# Designing an antibody Fv against a DUF5615 domain-containing protein

Target, a DUF5615 domain-containing protein from Streptosporangiales: MNFLVDENLSPRVAELLTKAGHDAVHVRDLQATRAPDTTIMELAVADSRTIISADTDFGALLAHARATEPSVILVRELMELRPPDLVNVILANLEVLEQHLQTGAIAAFTTGGIRVRALPLR

Starting Fv, numbered sequentially along each chain: VH: QVQLKESGPGLVAPSQSLSITCTVSGFSLTLYGVNWVRQPPGKGLEWLGMISLSGNEYYNSALKSRLSISKDNSKSQVFLKMNSLHTDDTARYYCARSFGEAMDYWGQGTTLTVSS VL: DIQMTQSPASLSASVGETVTITCRASGNLYDSLAWYQQKQGKSPQLLVYYTDKLADGVPSRFSGSGSGTQYSLKINSLQPEDFGSYYCQHDNSEAVTFGGGTKLEIK

The two are predicted to dock like this:
């Protein structure tokens, strides 16, 4: 899958996803550090990437715009994980999530499970 | 309140083994990893290893053959074992909670002296 | 494994001065660089993580910066309570490495 890893996550997350066979870039690789969330969303759409971020504001932005893309993986509740542990949680669930993320979804990873909502949000 | 506390034997003879226990409170070992770090007198910090929230173990490659890290989540305890002690293993031993790629809370440490 | 060289090894400075401590790595750290303060006889305390994020309760006179292989800790307007040792630290997801330390003495 194609990912864009937001500034609030380590570039190691993108590196480890790439080692696992995915196409992942970090916002620093795009010279987009400190870019507004709307700019990050535009970059993700342009490259057909799913955003991975701890910033829950993406959900509100998608809902306000009634957007069908980009898909977003939210990991705010997992921020204290080392990058290998975070990536392992994501990878372990990608087989289940892939179709949802390809058609437009927000997937929130919590300590109790994964919540998936189809885009556009109501 | 997050706390970590090390307890160990204090004095051990060379060639013997060390066991140190880190008892944690204020957080769950199922949600955070724990690191072991030592500091010889008057010297810098040396990472020994860590155990992740899921139980994966990582070790300093120079010491790996002598180290074992384990935990008991239900007792909120992390264990360090080190075999074949040398006088060079004399140090203050800390446990520290992982916070992403850093360590946000540290125990006060326990001193190990390896002396014949 | 990544090797880290911390400089200077020791430093004397007066209250009110600004000091900079440098950590240089043998390879790219990908911004995974933390700074710790250790006062005499105490445990280390986290100052900065992920290059430039201040830990809770750390005074704003501390700041971190850097990228790639070179990182710095800056202490503006040095205070008497800032004396002690400082360590940089990297985690490459396999192993954790500390710098050799910098002893900061206040004149």
């Amino acid at each position: 899958m194609n990912f864009l890893v937001d500034e609030n996550l380590s570039p190691r997350v993108a590196e480890l996803l790439t080692k696992a066979g995915h196409d992942a870039v970090h916002v620093r690789d795009l010279q987009a550090t400190r870019a507004p969330d709307t700019t990050i969303m535009e970059l993700a759409v342009a490259d057909s990437r799913t955003i991975i971020s701890a910033d829950t504001d993406f959900g509100a932005l998608l809902a306000h715009a009634r957007a069908t893309e980009p898909s977003v993986i939210l990991v705010r509740e997992l921020m204290e994980l080392r990058p290998p542990d975070l990536v392992n949680v994501i990878l372990a669930n990608l087989e289940v999530l892939e179709q949802h993320l390809q058609t437009g979804a927000i997937a929130a990873f919590t300590t109790g499970g994964i919540r998936v909502r189809a885009l556009p949000l109501r | 309140q997050v706390q970590l506390k090390e307890s160990g034997p204090g004095l051990v003879a060379p060639s013997q083994s060390l066991s140190i226990t880190c008892t944690v409170s204020g957080f769950s070992l199922t949600l955070y990893g724990v690191n072991w770090v030592r500091q010889p007198p008057g010297k810098g910090l040396e990472w020994l290893g860590m155990i992740s929230l899921s139980g994966n173990e990582y070790y300093n490659s120079a010491l790996k053959s002598r180290l074992s890290i384990s935990k008991d989540n239900s007792k909120s305890q992390v264990f360090l074992k080190m075999n074949s002690l040398h006088t060079d293993d004399t140090a203050r031993y800390y446990c520290a909670r992982s916070f992403g790629e850093a360590m946000d809370y540290w125990g006060q440490g326990t001193t190990l002296t390896v002396s014949s | 494994d990544i090797q880290m060289t911390q400089s200077p090894a020791s430093l004397s400075a007066s209250v009110g001065e600004t000091v900079t401590i440098t950590c240089r790595a043998s390879g790219n750290l990908y911004d995974s660089l933390a700074w710790y303060q250790q006062k005499q006889g105490k445990s280390p305390q986290l100052l900065v993580y992920y290059t430039d994020k201040l830990a809770d309760g750390v005074p704003s006179r501390f700041s971190g910066s850097g990228s790639g292989t070179q990182y710095s800790l800056k202490i503006n307007s040095l205070q008497p309570e800032d004396f002690g040792s400082y360590y940089c630290q990297h985690d490459n997801s396999e192993a954790v490495t500390f710098g050799g330390g910098t002893k900061l003495e206040i004149k």

All structures and binding effects here are model predictions, not experimental findings.

## CDR-L3 and CDR-L2

Round 1. After VL S93->N, predicted binding remains comparable. Both residues lie against target P84 and form a backbone hydrogen bond with R82, so asparagine adds nothing apparent. The starting design stays the baseline.

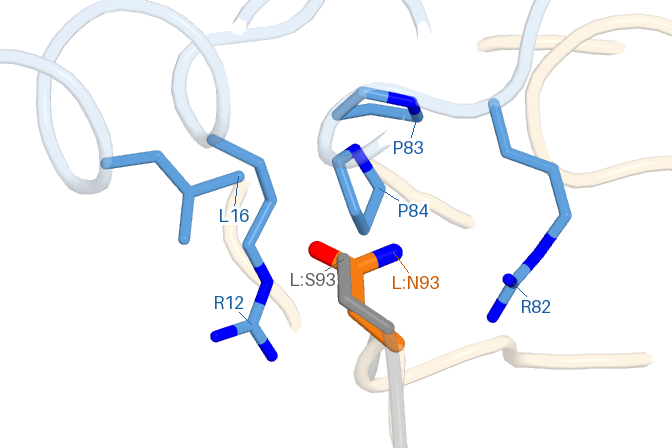
VL S93->N near target R82 and P84, with the old side chain gray, the new one orange and target residues blue. These views use one predicted model apiece and draw its polar contacts as dashes; some don't hold up in repeat predictions, and the text doesn't count them.

Round 2. The VL Y50->L replacement increases predicted affinity and enters the baseline. Tyrosine rests on target S10 and P11, leucine on L9 and S10. Two salt bridges appear nearby, VL D52 to target R34 and VL K53 to target E7. The smaller side chain may let CDR-L2 settle closer to these charges.

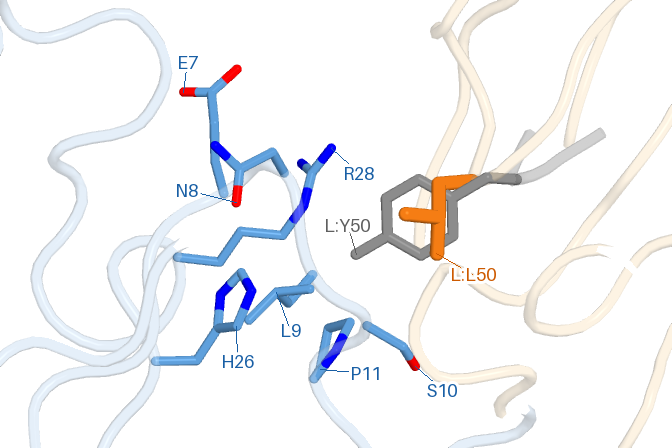
VL Y50->L near target L9, S10 and P11.

## CDR-H3 with CDR-L1 and CDR-H2

Round 3. VH E101->L + VL D31->R is predicted to be strongly detrimental, and the complex cannot be modelled reliably. In the baseline, VH E101 hydrogen-bonds to target S10 and touches P83, while VL D31 contacts target P11 and forms a salt bridge with R28. Leucine cannot make that hydrogen bond, and arginine would face a like charge. Either could be responsible, and neither is kept.

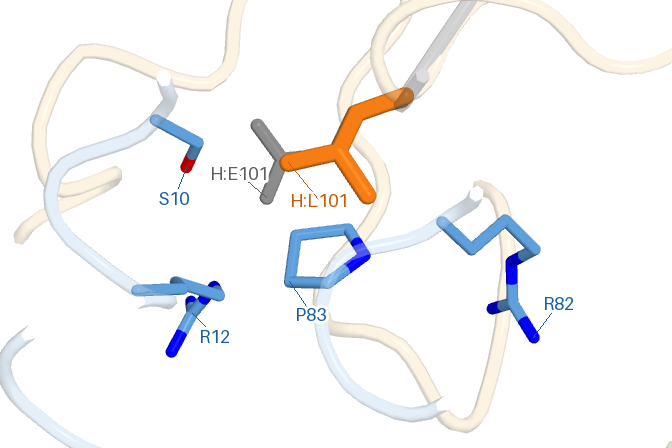
VH E101->L overlaid on the baseline pose, near target S10, R12 and P83.

Round 4. With VH E101->L alone, predicted binding deteriorates sharply, again without a dependable pose. This rejected replacement is therefore enough to cause the loss. The carboxylate probably matters for its bond to target S10 and its charge near R12 and R82.

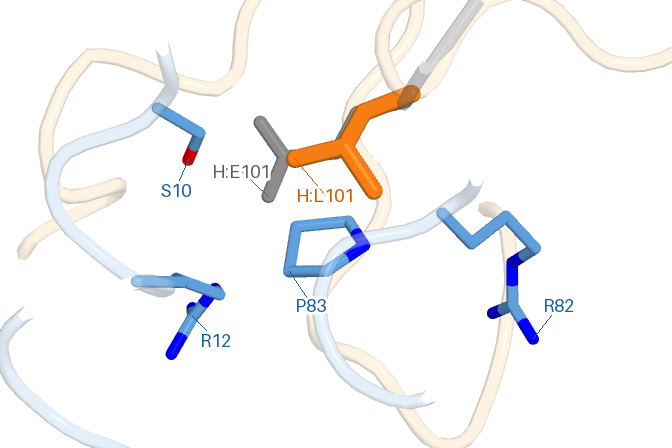
VH E101->L overlaid on the baseline pose, with target S10, R12, R82 and P83.

Round 5. The VH S98->Y replacement greatly decreases predicted affinity and is dropped. Serine only grazes target E80 and R82, and the tyrosine variant has no trustworthy placement. There may be no room here for a ring.

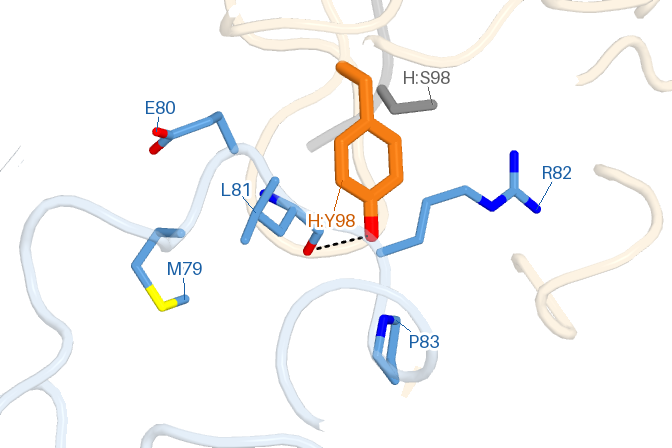
VH S98->Y beside target E80 and R82.

Round 6. VH M50->W + VH F99->N is computed to be highly detrimental, leaving the binding mode uncertain. In the baseline, which stands, methionine lies against target R82 and phenylalanine against E80. Tryptophan could crowd the first contact and asparagine could thin the second, but their effects cannot be separated.

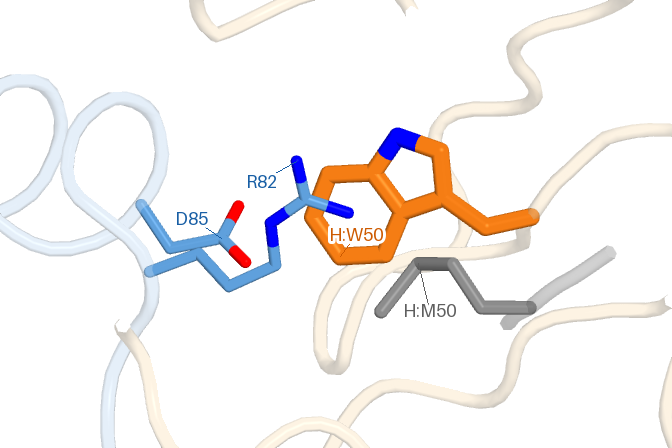
VH M50->W near target R82 and D85.

## CDR-H1

Round 7. After VH Y32->R, predicted binding improves. Tyrosine simply rests against target E80, whereas arginine keeps that contact and adds a salt bridge. The charge pairing likely explains the gain, and the replacement joins the baseline.

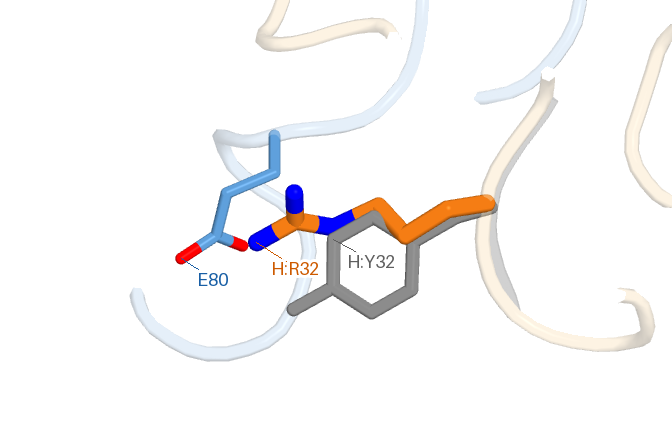
VH Y32->R beside target E80.

Round 8. The VH L31->S replacement leaves predicted affinity essentially unchanged. Both side chains hardly reach target L81, suggesting a peripheral position. The baseline keeps leucine.

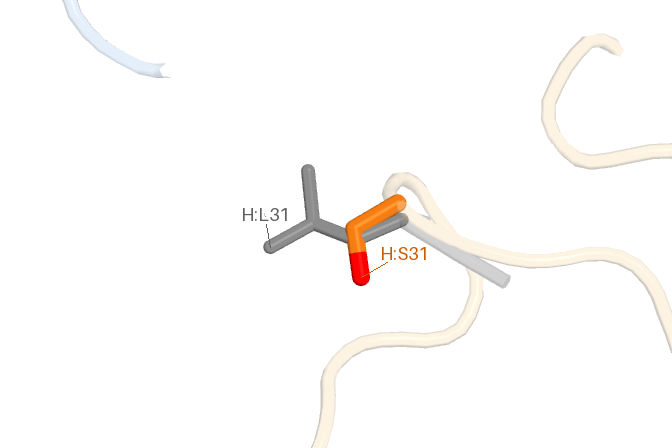
VH L31->S, with no target residue close enough to be drawn.

## Polar and packing contacts on both chains

Round 9. For modelled binding, VH E101->D + VL Y30->N is neutral and is not adopted. Aspartate preserves the hydrogen bond to target S10 and the contact with P83, consistent with a need for an acid here. VL position 30 trades packing on target R12 for a hydrogen bond to E15, and VH S98 gains contact with target R82. Small opposing effects could be hidden in the pair.

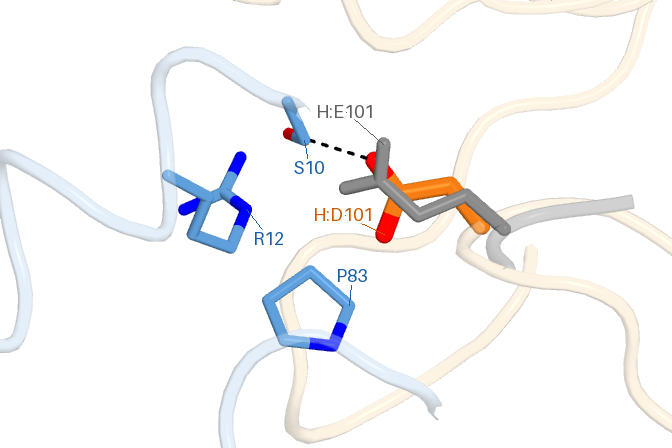
VH E101->D near target S10, R12 and P83.

Round 10. After VH M50->F + VL K53->R, predicted binding deteriorates, so the baseline holds. Phenylalanine contacts target R82 as methionine does. Arginine, though still positive, lies against target N8 and gives up lysine's packing and salt bridge with E7. That loss is a plausible cause, but the phenylalanine may contribute.

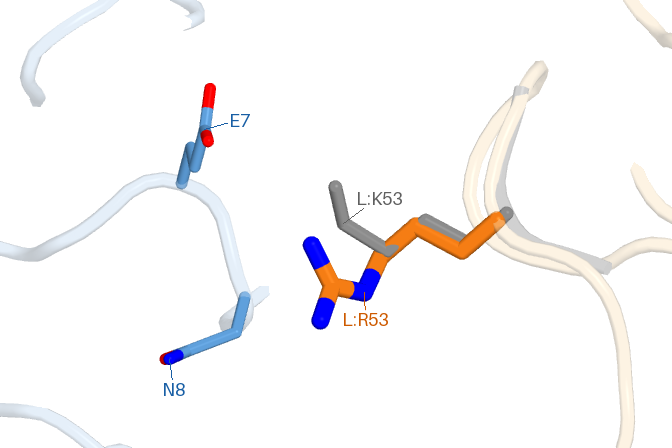
VL K53->R near target E7 and N8.

## CDR-L3 and its neighbouring loops

Round 11. The VL S93->L replacement increases predicted affinity and is carried forward. The backbone bond to target R82 persists, while packing spreads from P84 to include R12, L16 and P83. Leucine seems to cover a largely nonpolar patch that serine and asparagine leave mostly unused.

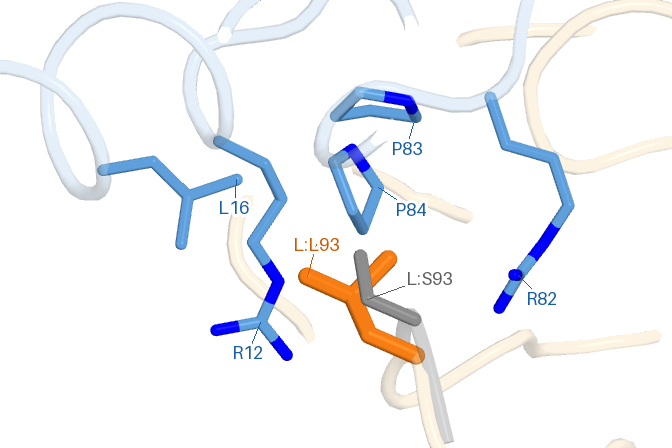
VL S93->L among target R12, L16, P83 and P84.

Round 12. VH E101->I + VL L93->F is predicted to be severely detrimental, yields no credible pose and is discarded. Isoleucine removes the acid that bonds to target S10, as leucine does in round 4, which could account for the result. Whether phenylalanine fits the patch at target L16 and P84 remains open.

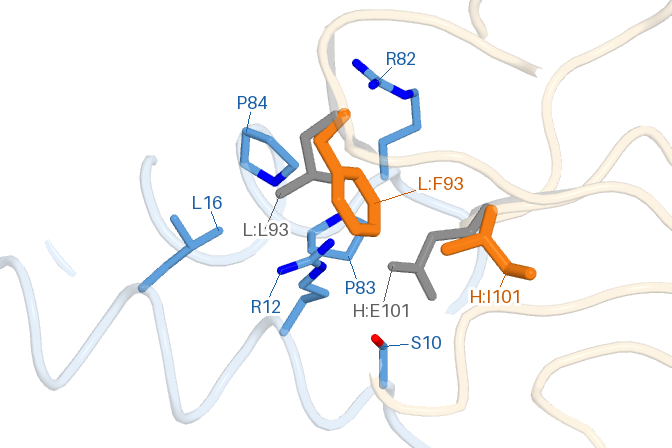
VL L93->F + VH E101->I overlaid on the baseline pose, near target S10, R12, L16 and P84.

Round 13. After VL Y30->L + VL L93->V, predicted binding improves, and both enter the baseline. Position 30 now packs against target E15 as well as R12. Valine retains target R12, P84 and the backbone bond to R82, but loses L16 and P83. Elsewhere, VH E101 gains a salt bridge with target R12, VH S98 gains contact with target R82, and VL K53 loses its packing on target E7. The two smaller side chains may allow a better overall fit, though neither can be credited alone.

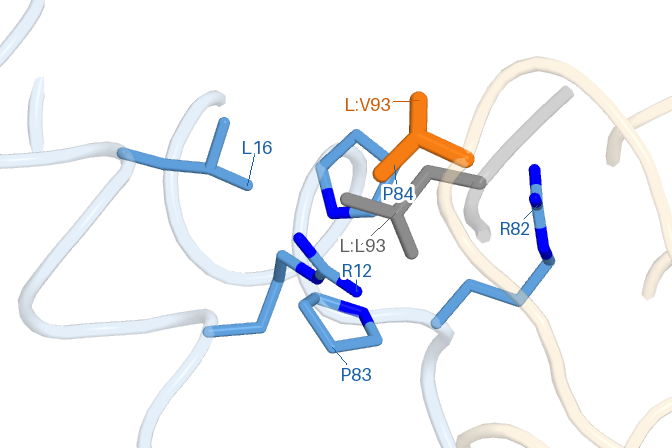
VL L93->V near target R12, R82 and P84.

## CDR-L2 and the VH loops

Round 14. The VL L50->Y replacement decreases predicted affinity, so leucine stays. Both residues touch target S10, but with tyrosine the baseline's salt bridge between VL D52 and target R28 disappears. As in round 2, the ring seems to hinder charge pairing by its neighbours.

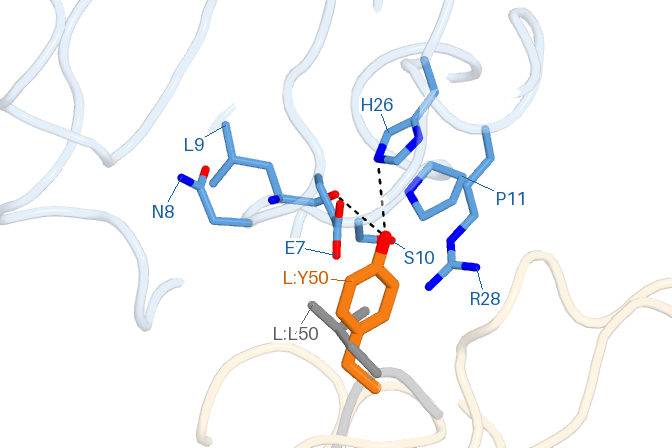
VL L50->Y near target S10 and R28.

Round 15. For predicted binding, VH Y58->L + VH G100->R is beneficial and becomes the baseline. Position 58 only skims target R82 with either residue. Arginine keeps glycine's backbone-to-backbone hydrogen bond with target E80, adds packing on M79 and E80, and hydrogen-bonds to the N8 backbone. VL V93 also reaches target L16. Against this, VH E101 loses its salt bridge to target R12, and VH D104 approaches the like charge of target E80. The arginine's contacts are the likelier source of the gain, but it is not tested alone.

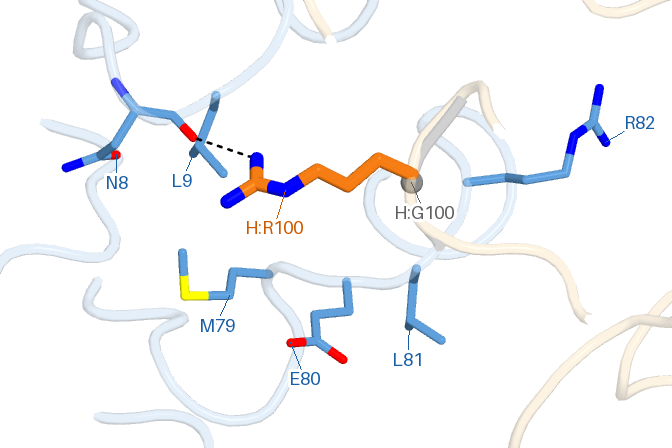
VH G100->R near target N8, M79 and E80.

## What this target wants

The round 15 design is the overall best, with a confidently modelled interface and far better predicted binding than the start. It carries VH Y32->R + Y58->L + G100->R and VL Y30->L + Y50->L + S93->V.

Final Fv: VH: QVQLKESGPGLVAPSQSLSITCTVSGFSLTLRGVNWVRQPPGKGLEWLGMISLSGNELYNSALKSRLSISKDNSKSQVFLKMNSLHTDDTARYYCARSFREAMDYWGQGTTLTVSS VL: DIQMTQSPASLSASVGETVTITCRASGNLLDSLAWYQQKQGKSPQLLVYLTDKLADGVPSRFSGSGSGTQYSLKINSLQPEDFGSYYCQHDNVEAVTFGGGTKLEIK

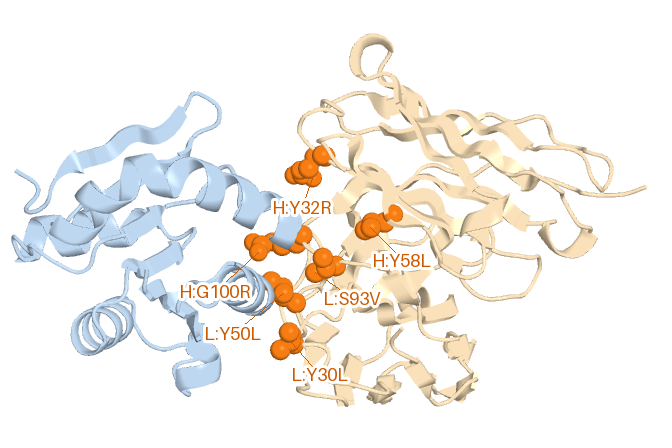
The final complex, with the target pale blue, the binder pale orange and side chains that differ from the start as orange spheres.

Around target E80, the predictions favor arginine at VH 32 for a salt bridge and, less certainly, at VH 100 for packing and a bond to target N8. VH F99 completes this cluster. VH 101 needs an acid facing target S10, with aspartate tolerated in the one pair tried.

On VL, the predictions favor aliphatic side chains: leucine or valine at 93 against target R12, L16 and P84, leucine at 50 against target S10, and probably leucine at 30 against target R12 and E15. The best design also retains salt bridges from VL D31 to target R28, VL D52 to target R28 and R34, VL K53 to target E7, and VL D91 to target R82.

The predictions argue against a hydrophobic residue at VH 101 and against tyrosine at VH 98 or VL 50. Aromatics at VH 50, asparagine at VH 99, arginine at VL 31 or 53, and phenylalanine at VL 93 appear only in unfavorable pairs, so their individual effects remain unresolved.